Interviewer: The target is an ABM domain-containing protein from Alphaproteobacteria.

Target sequence: MYARIAEFQSTSKVNCDMIIAFFQNVMIPRNIKNGQLSCEVYRVSETTGFVISSFKNKADATKVMKIMADELNEVKGNTKIKLIEGERIFRIDQ

Starting binder: SDDDDEVLERIFDILEREVDDDGDPSDEIRAIVDDIKNWLSIVFRAFKNSGLDPDEIERRLLALMREFISKVKEDLRRRFRRRRR

This is the structural model for those sequences.
Amino acid sequence: MYARIAEFQSTSKVNCDMIIAFFQNVMIPRNIKNGQLSCEVYRVSETTGFVISSFKNKADATKVMKIMADELNEVKGNTKIKLIEGERIFRIDQ
Amino acid sequence: SDDDDEVLERIFDILEREVDDDGDPSDEIRAIVDDIKNWLSIVFRAFKNSGLDPDEIERRLLALMREFISKVKEDLRRRFRRRRR
Repeated sequence: MYARIAEFQSTSKVNCDMIIAFFQNVMIPRNIKNGQLSCEVYRVSETTGFVISSFKNKADATKVMKIMADELNEVKGNTKIKLIEGERIFRIDQ
Repeated sequence: SDDDDEVLERIFDILEREVDDDGDPSDEIRAIVDDIKNWLSIVFRAFKNSGLDPDEIERRLLALMREFISKVKEDLRRRFRRRRR
């Protein structure tokens, strides 16, 4: 199991609403079709949030990154995005 | 910008018509409309690169444009309820 977290910060509430709609309607559905297992989007404030993406392995995460690279670069033109990713080393459930 | 420029232009014409129905927009409303256009352009390129045909792109762009307008109207109503009145 492999995860990628994307923190995003927009310039306004309206732009934050629009990037979330872009994620929901465009990026996430396409990425799921191409091997992403799940995606969760969290709103932190009117202008900030983060995305948790899960993948079976690093290779699938790399494939999805290649597919969305140009879009991500366009999004970065009007939104600050920070990415971190890594292997799951353990999981504990209730 | 491409062979599908007419799709995006039609979407922009509809968006401008929605704004004009409220009279002269403020500088804030004009800036928001420009932001919506910028996002619709990003979405257009994403759908085109996914291989969707122009009719499907237009349908999806219209749906997303209406969602953007709805979110903006909701935000403005919540903040001030004074866009025109």

All structures and binding effects here are predictions, untested by experiment. How does the binder fare with V43T and F47V in helix 2?

Designer: This variant scores below the starting design, which remains the working design. The binder's Val43 and Phe47 both lie against target Val26. Thr43 keeps only its contact with target Phe22, and Val47 has no stable partner. Losing nonpolar cover over Val26 is a likely cost, though the edits aren't separated here.

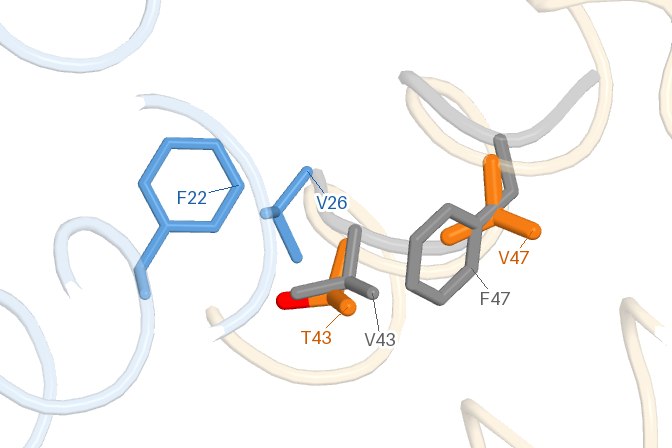
V43T and F47V beside target Phe22 and Val26, with old side chains gray, new ones orange and target residues blue. In every panel, a dashed line is a polar contact in that particular model; the text goes by what most predictions agree on, which may be fewer bonds.

Interviewer: What about F47T alone?

Designer: It scores below the working design. Thr47 still reaches target Val26, but binder Val43 loses that contact, and binder Leu64 shifts from target Asn25 to Ala21. A small polar side chain seems a poor substitute for the broad aromatic ring, even when it touches the same residue.

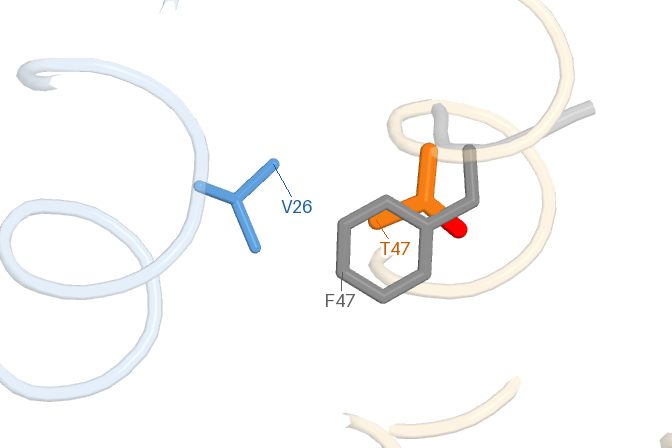
F47T next to target Val26.

Interviewer: And N49R, further along helix 2?

Designer: That scores above the working design and is carried forward. Asn49 has no consistent contact, whereas Arg49 lies against target Asp70 and Glu71 and forms salt bridges with Glu71 and Glu74. Its length and positive charge appear well matched to this acidic patch. Elsewhere, binder Arg78 gains a salt bridge to target Glu46.

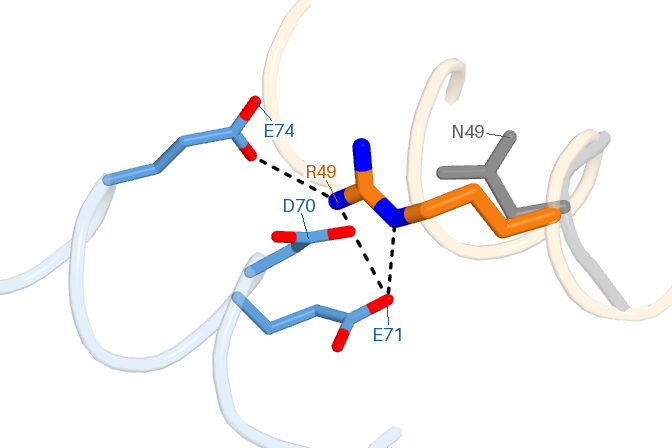
N49R with target Asp70, Glu71 and Glu74.

Interviewer: What happens with E67F and D75E in helix 3?

Designer: The variant scores about level with the working design, so neither edit is kept. Binder position 67 trades a hydrogen bond to target Asn25 for packing against Ala21. Position 75 gives up a salt bridge to target Lys13 and rests against Val14, which binder Val72 stops touching. The gains and losses may roughly cancel.

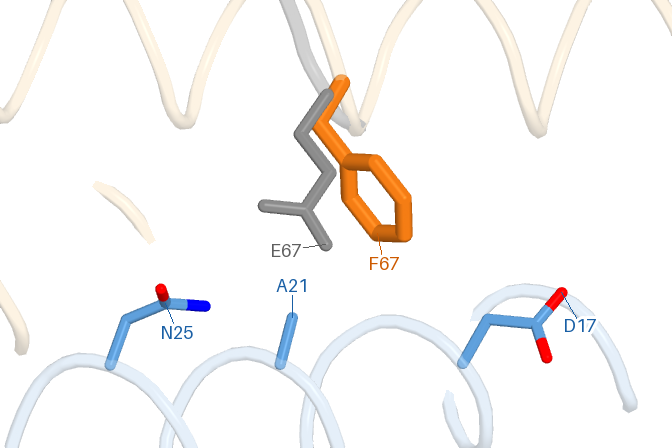
E67F among target Asp17, Ala21 and Asn25.

Interviewer: How does F68L do in the same helix?

Designer: It scores below the working design. The binder's Phe68 spans target Met18 and Ala21, while leucine reaches only Met18. Binder Arg49 also loses target Asp70, and binder Arg78 loses its salt bridge. Leucine is still hydrophobic, so the ring's size or flat shape probably matters.

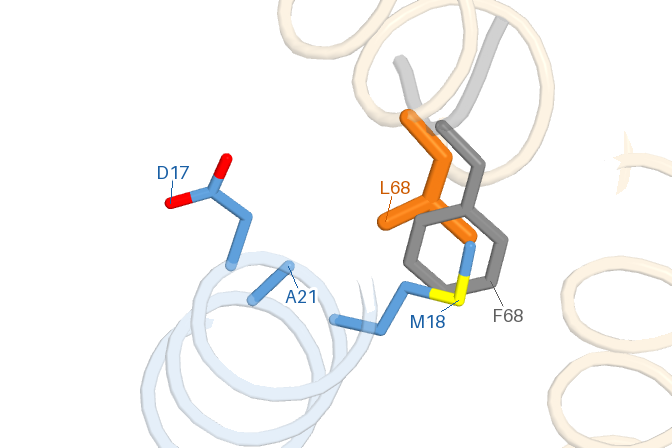
F68L near target Asp17, Met18 and Ala21.

Interviewer: Suppose helix 3 takes L64D and R78Q together.

Designer: Then the variant scores far below the working design. Asp64 loses the leucine's contact with target Asn25. Gln78 removes a positive charge from beside target Lys13, but also gives up packing there and the salt bridge to Glu46. Several helix 2 contacts disappear too. Replacing an interface leucine with a charged group may be costly, but either edit could be responsible.

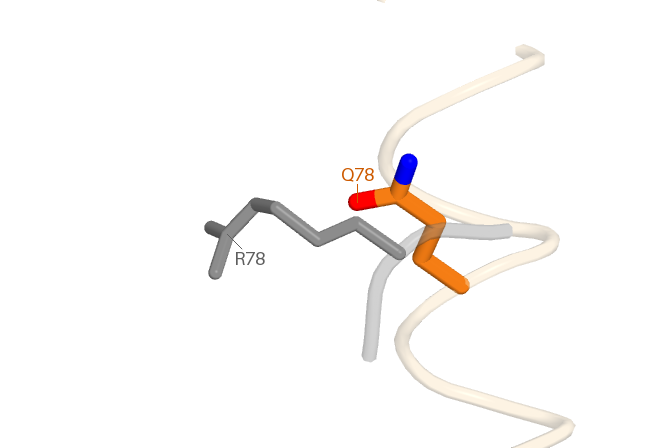
R78Q with the old binder overlaid on the new pose and no target residue near enough to draw.

Interviewer: What about W39Y in helix 2, paired with R78A?

Designer: The pair scores below the working design. Binder Trp39 hydrogen-bonds to target Asn15 and nestles among Met18, Ile19, Phe22, Val75 and Asn78. Tyrosine retains only Met18 and Ile19, suggesting that its smaller ring cannot span the site. Binder Ala78 also loses the arginine's contacts, so the tyrosine can't take all the blame.

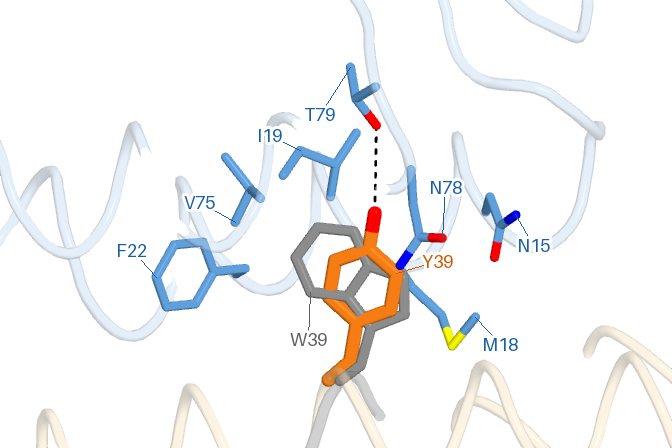
W39Y with target Asn15, Met18, Ile19, Phe22, Val75 and Asn78.

Interviewer: And D35M in helix 2 with K71I in helix 3?

Designer: This variant scores above the working design, and both edits join Arg49. Met35 gives up the aspartate's hydrogen bond to target Asn15 but still lies against it and adds Met18. Lys71 touches only target Asp17, while Ile71 covers Val14 and Met18 as well. Better nonpolar coverage plausibly outweighs the losses, which include binder Asp75's salt bridge to target Lys13. The credit belongs to the pair.

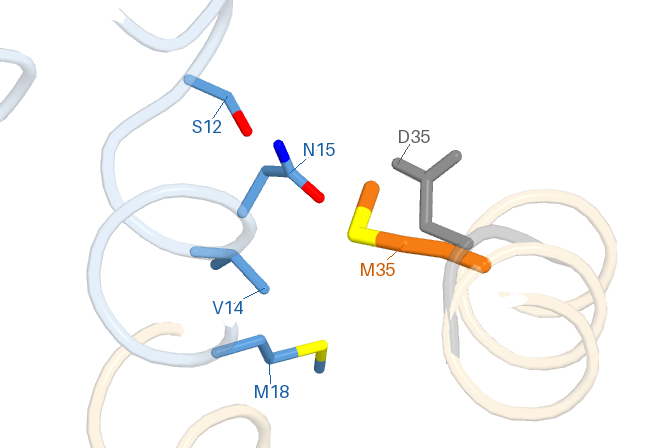
D35M beside target Ser12, Val14, Asn15 and Met18.

Interviewer: On that background, what do W39Y and L64H do?

Designer: They score far below the working design. Tyr39 hydrogen-bonds to the backbone of target Asn15, but again misses Phe22, Val75 and Asn78. His64 keeps the leucine's contact with target Asn25 and adds Val26. The lost tryptophan packing is the more visible explanation, although a more polar residue at binder position 64 may contribute.

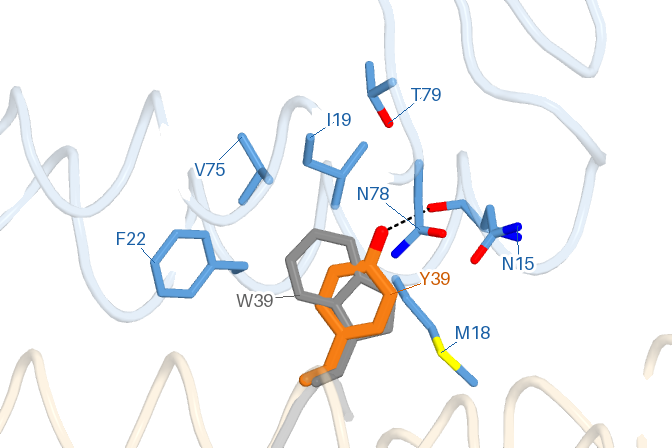
W39Y among target Asn15, Met18, Ile19, Phe22, Val75 and Asn78.

Interviewer: How about N38H in helix 2?

Designer: It scores about the same as the working design and isn't adopted. Binder Asn38 only grazes target Asn78, and histidine makes a hydrogen bond to it. Meanwhile, binder Met35 loses target Asn15, and binder Ile36 loses target Met18. Those losses may offset the new bond, which must also compete with hydrogen bonding to water.

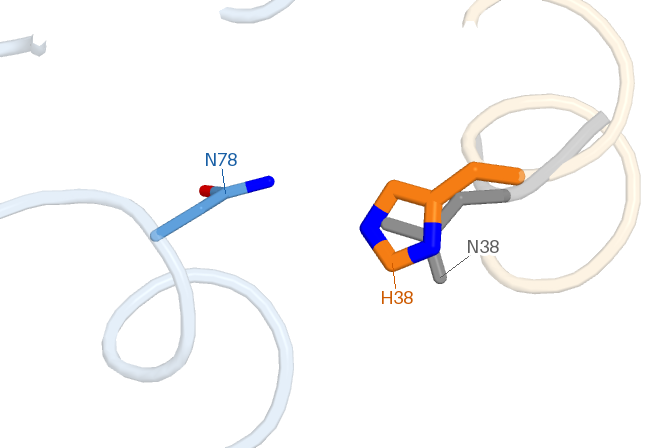
N38H next to target Asn78.

Interviewer: What comes of M35I together with I71K?

Designer: That scores below the working design. Ile35 only brushes target Val14 and Asn15 and doesn't reach Met18. The restored Lys71 keeps target Asp17 but leaves Val14 and Met18. This fits the idea that covering Met18 helps. Isoleucine is shorter than methionine and branches near the backbone, which may limit its reach, but its effect isn't isolated.

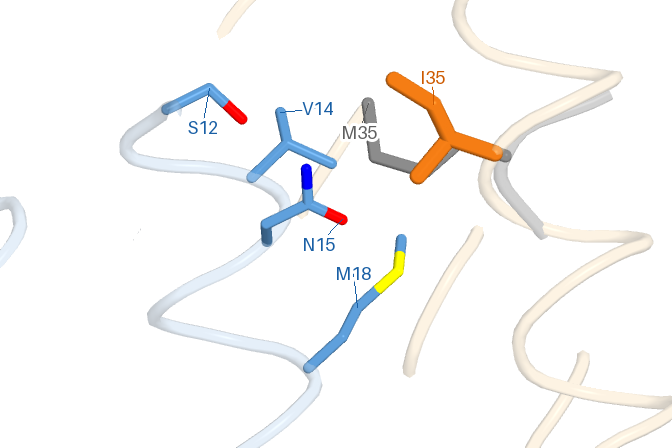
M35I with target Ser12, Val14, Asn15 and Met18.

Interviewer: And R49L by itself?

Designer: It scores far below the working design. Leucine makes no lasting contact with the target, losing both the packing against Asp70 and Glu71 and the salt bridges to Glu71 and Glu74. Since asparagine and leucine each trail arginine in single-edit comparisons, this binder position seems to need reach combined with positive charge.

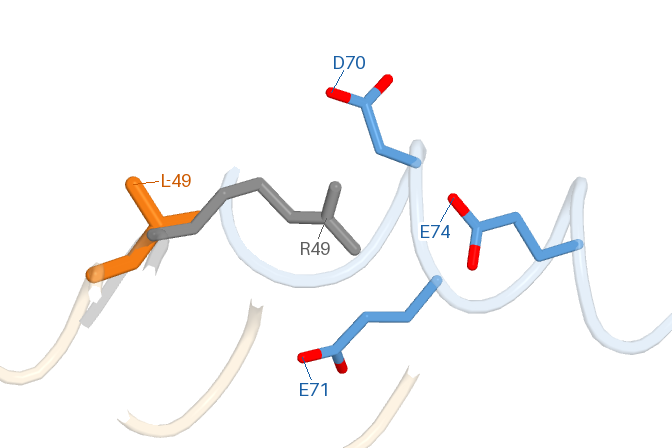
R49L beside target Asp70, Glu71 and Glu74.

Interviewer: How does the combination of M35Q and F68I fare?

Designer: This one scores far below the working design. Gln35 hydrogen-bonds to target Ser12 and Asn15 and touches Val14, but leaves Met18. Ile68 still meets target Met18, as the phenylalanine does. Elsewhere, binder Val43 loses target Val26 and binder Ile71 loses target Val14. The added hydrogen bonds apparently don't make up for the altered packing, whichever edit causes it.

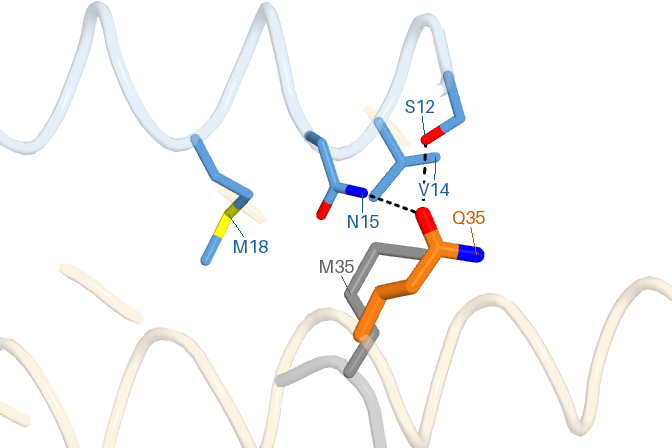
M35Q near target Ser12, Val14, Asn15 and Met18.

Interviewer: What about F68L with R79M, both in helix 3?

Designer: Together they score far below the working design. The direct contacts don't explain the size of the drop: binder position 68 touches target Met18 either way, and position 79 has no stable partner before or after. Binder Arg49, Leu64 and Ile71 each lose some packing, so Phe68 may help seat the helices, consistent with F68L alone.

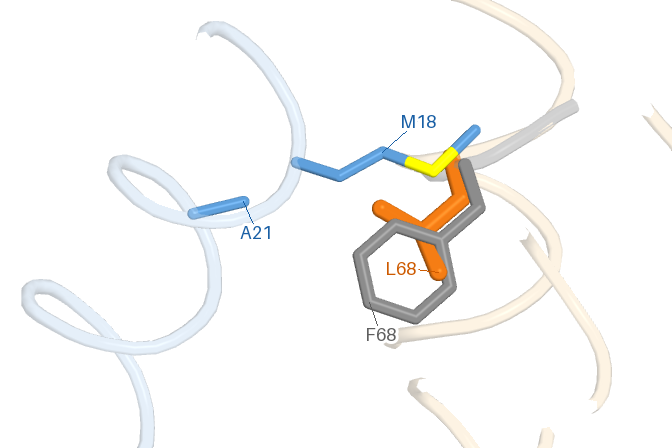
F68L with target Met18 and Ala21.

Interviewer: And F47V in helix 2 with V72F in helix 3?

Designer: The variant scores far below the working design. Val47 hardly reaches target Val26, and binder Val43 loses it too. Binder Val72 only skims target Val14 and Met18, and the bulkier phenylalanine finds no consistent contact. Every replacement of Phe47 accompanies a decline, though the edit at 72 could add to this one.

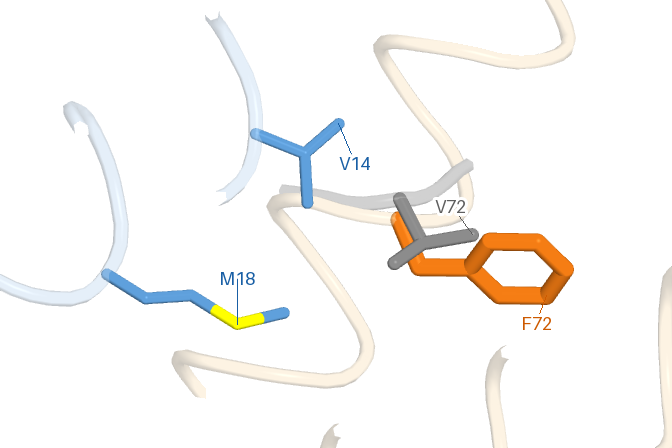
V72F near target Val14 and Met18.

Interviewer: What happens with I36Q in helix 2 and I71T in helix 3?

Designer: They score far below the working design. Both isoleucines lie against target Met18, with Ile71 also covering target Val14 and Asp17. The variant can't be placed reliably on the target, so its contacts are unknown. Polar side chains may undermine the hydrophobic cluster around Met18.

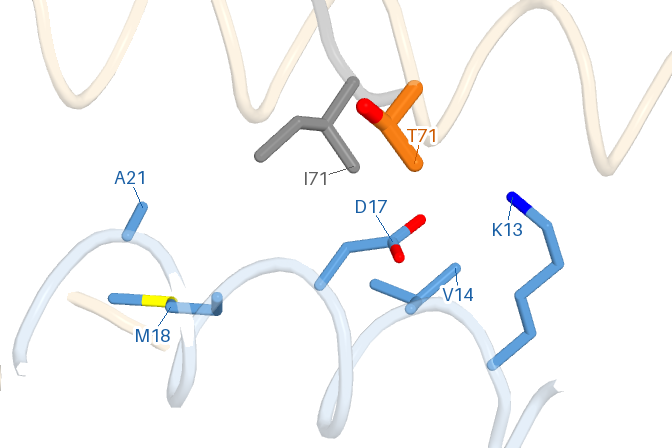
I71T with target Lys13, Val14, Asp17, Met18 and Ala21.

Interviewer: Which design is best overall?

Designer: The one carrying D35M, N49R and K71I. It scores far above the starting design, and its interface is predicted with confidence.

Final binder: SDDDDEVLERIFDILEREVDDDGDPSDEIRAIVDMIKNWLSIVFRAFKRSGLDPDEIERRLLALMREFISIVKEDLRRRFRRRRR

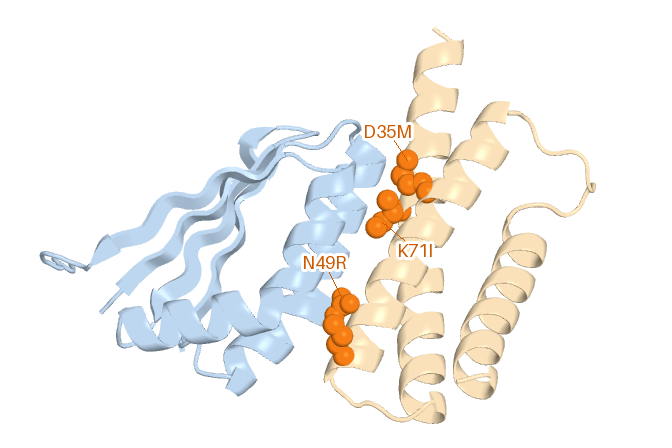
The final complex, with the target pale blue, the binder pale orange and side chains that differ from the start as orange spheres.

Interviewer: So what does this target want from a binder?

Designer: The predictions favor a broad hydrophobic face across helices 2 and 3. At its center is binder Trp39, whose large ring spans the target from Asn15 and Met18 to Val75 and Asn78. Binder Met35, Ile36, Phe68 and Ile71 surround target Met18, with the long methionine and branched Ile71 supported as a pair and phenylalanine preferred to leucine at 68. Binder Val43 and the aromatic Phe47 cover target Val26, while binder Leu64 rests against target Asn25.

The target's acidic patch at Glu71 and Glu74 favors a long, positive side chain at binder position 49, alongside binder Arg45.

The predictions argue against shrinking the aromatics at binder positions 39, 47 and 68, or removing Arg49. Polar replacements at 35, 36, 43, 64 and 71 also look unfavorable, although that evidence, like the evidence for 39, comes from paired edits. Extra hydrogen bonds bring no predicted gain in binding here when nonpolar packing is lost along with them.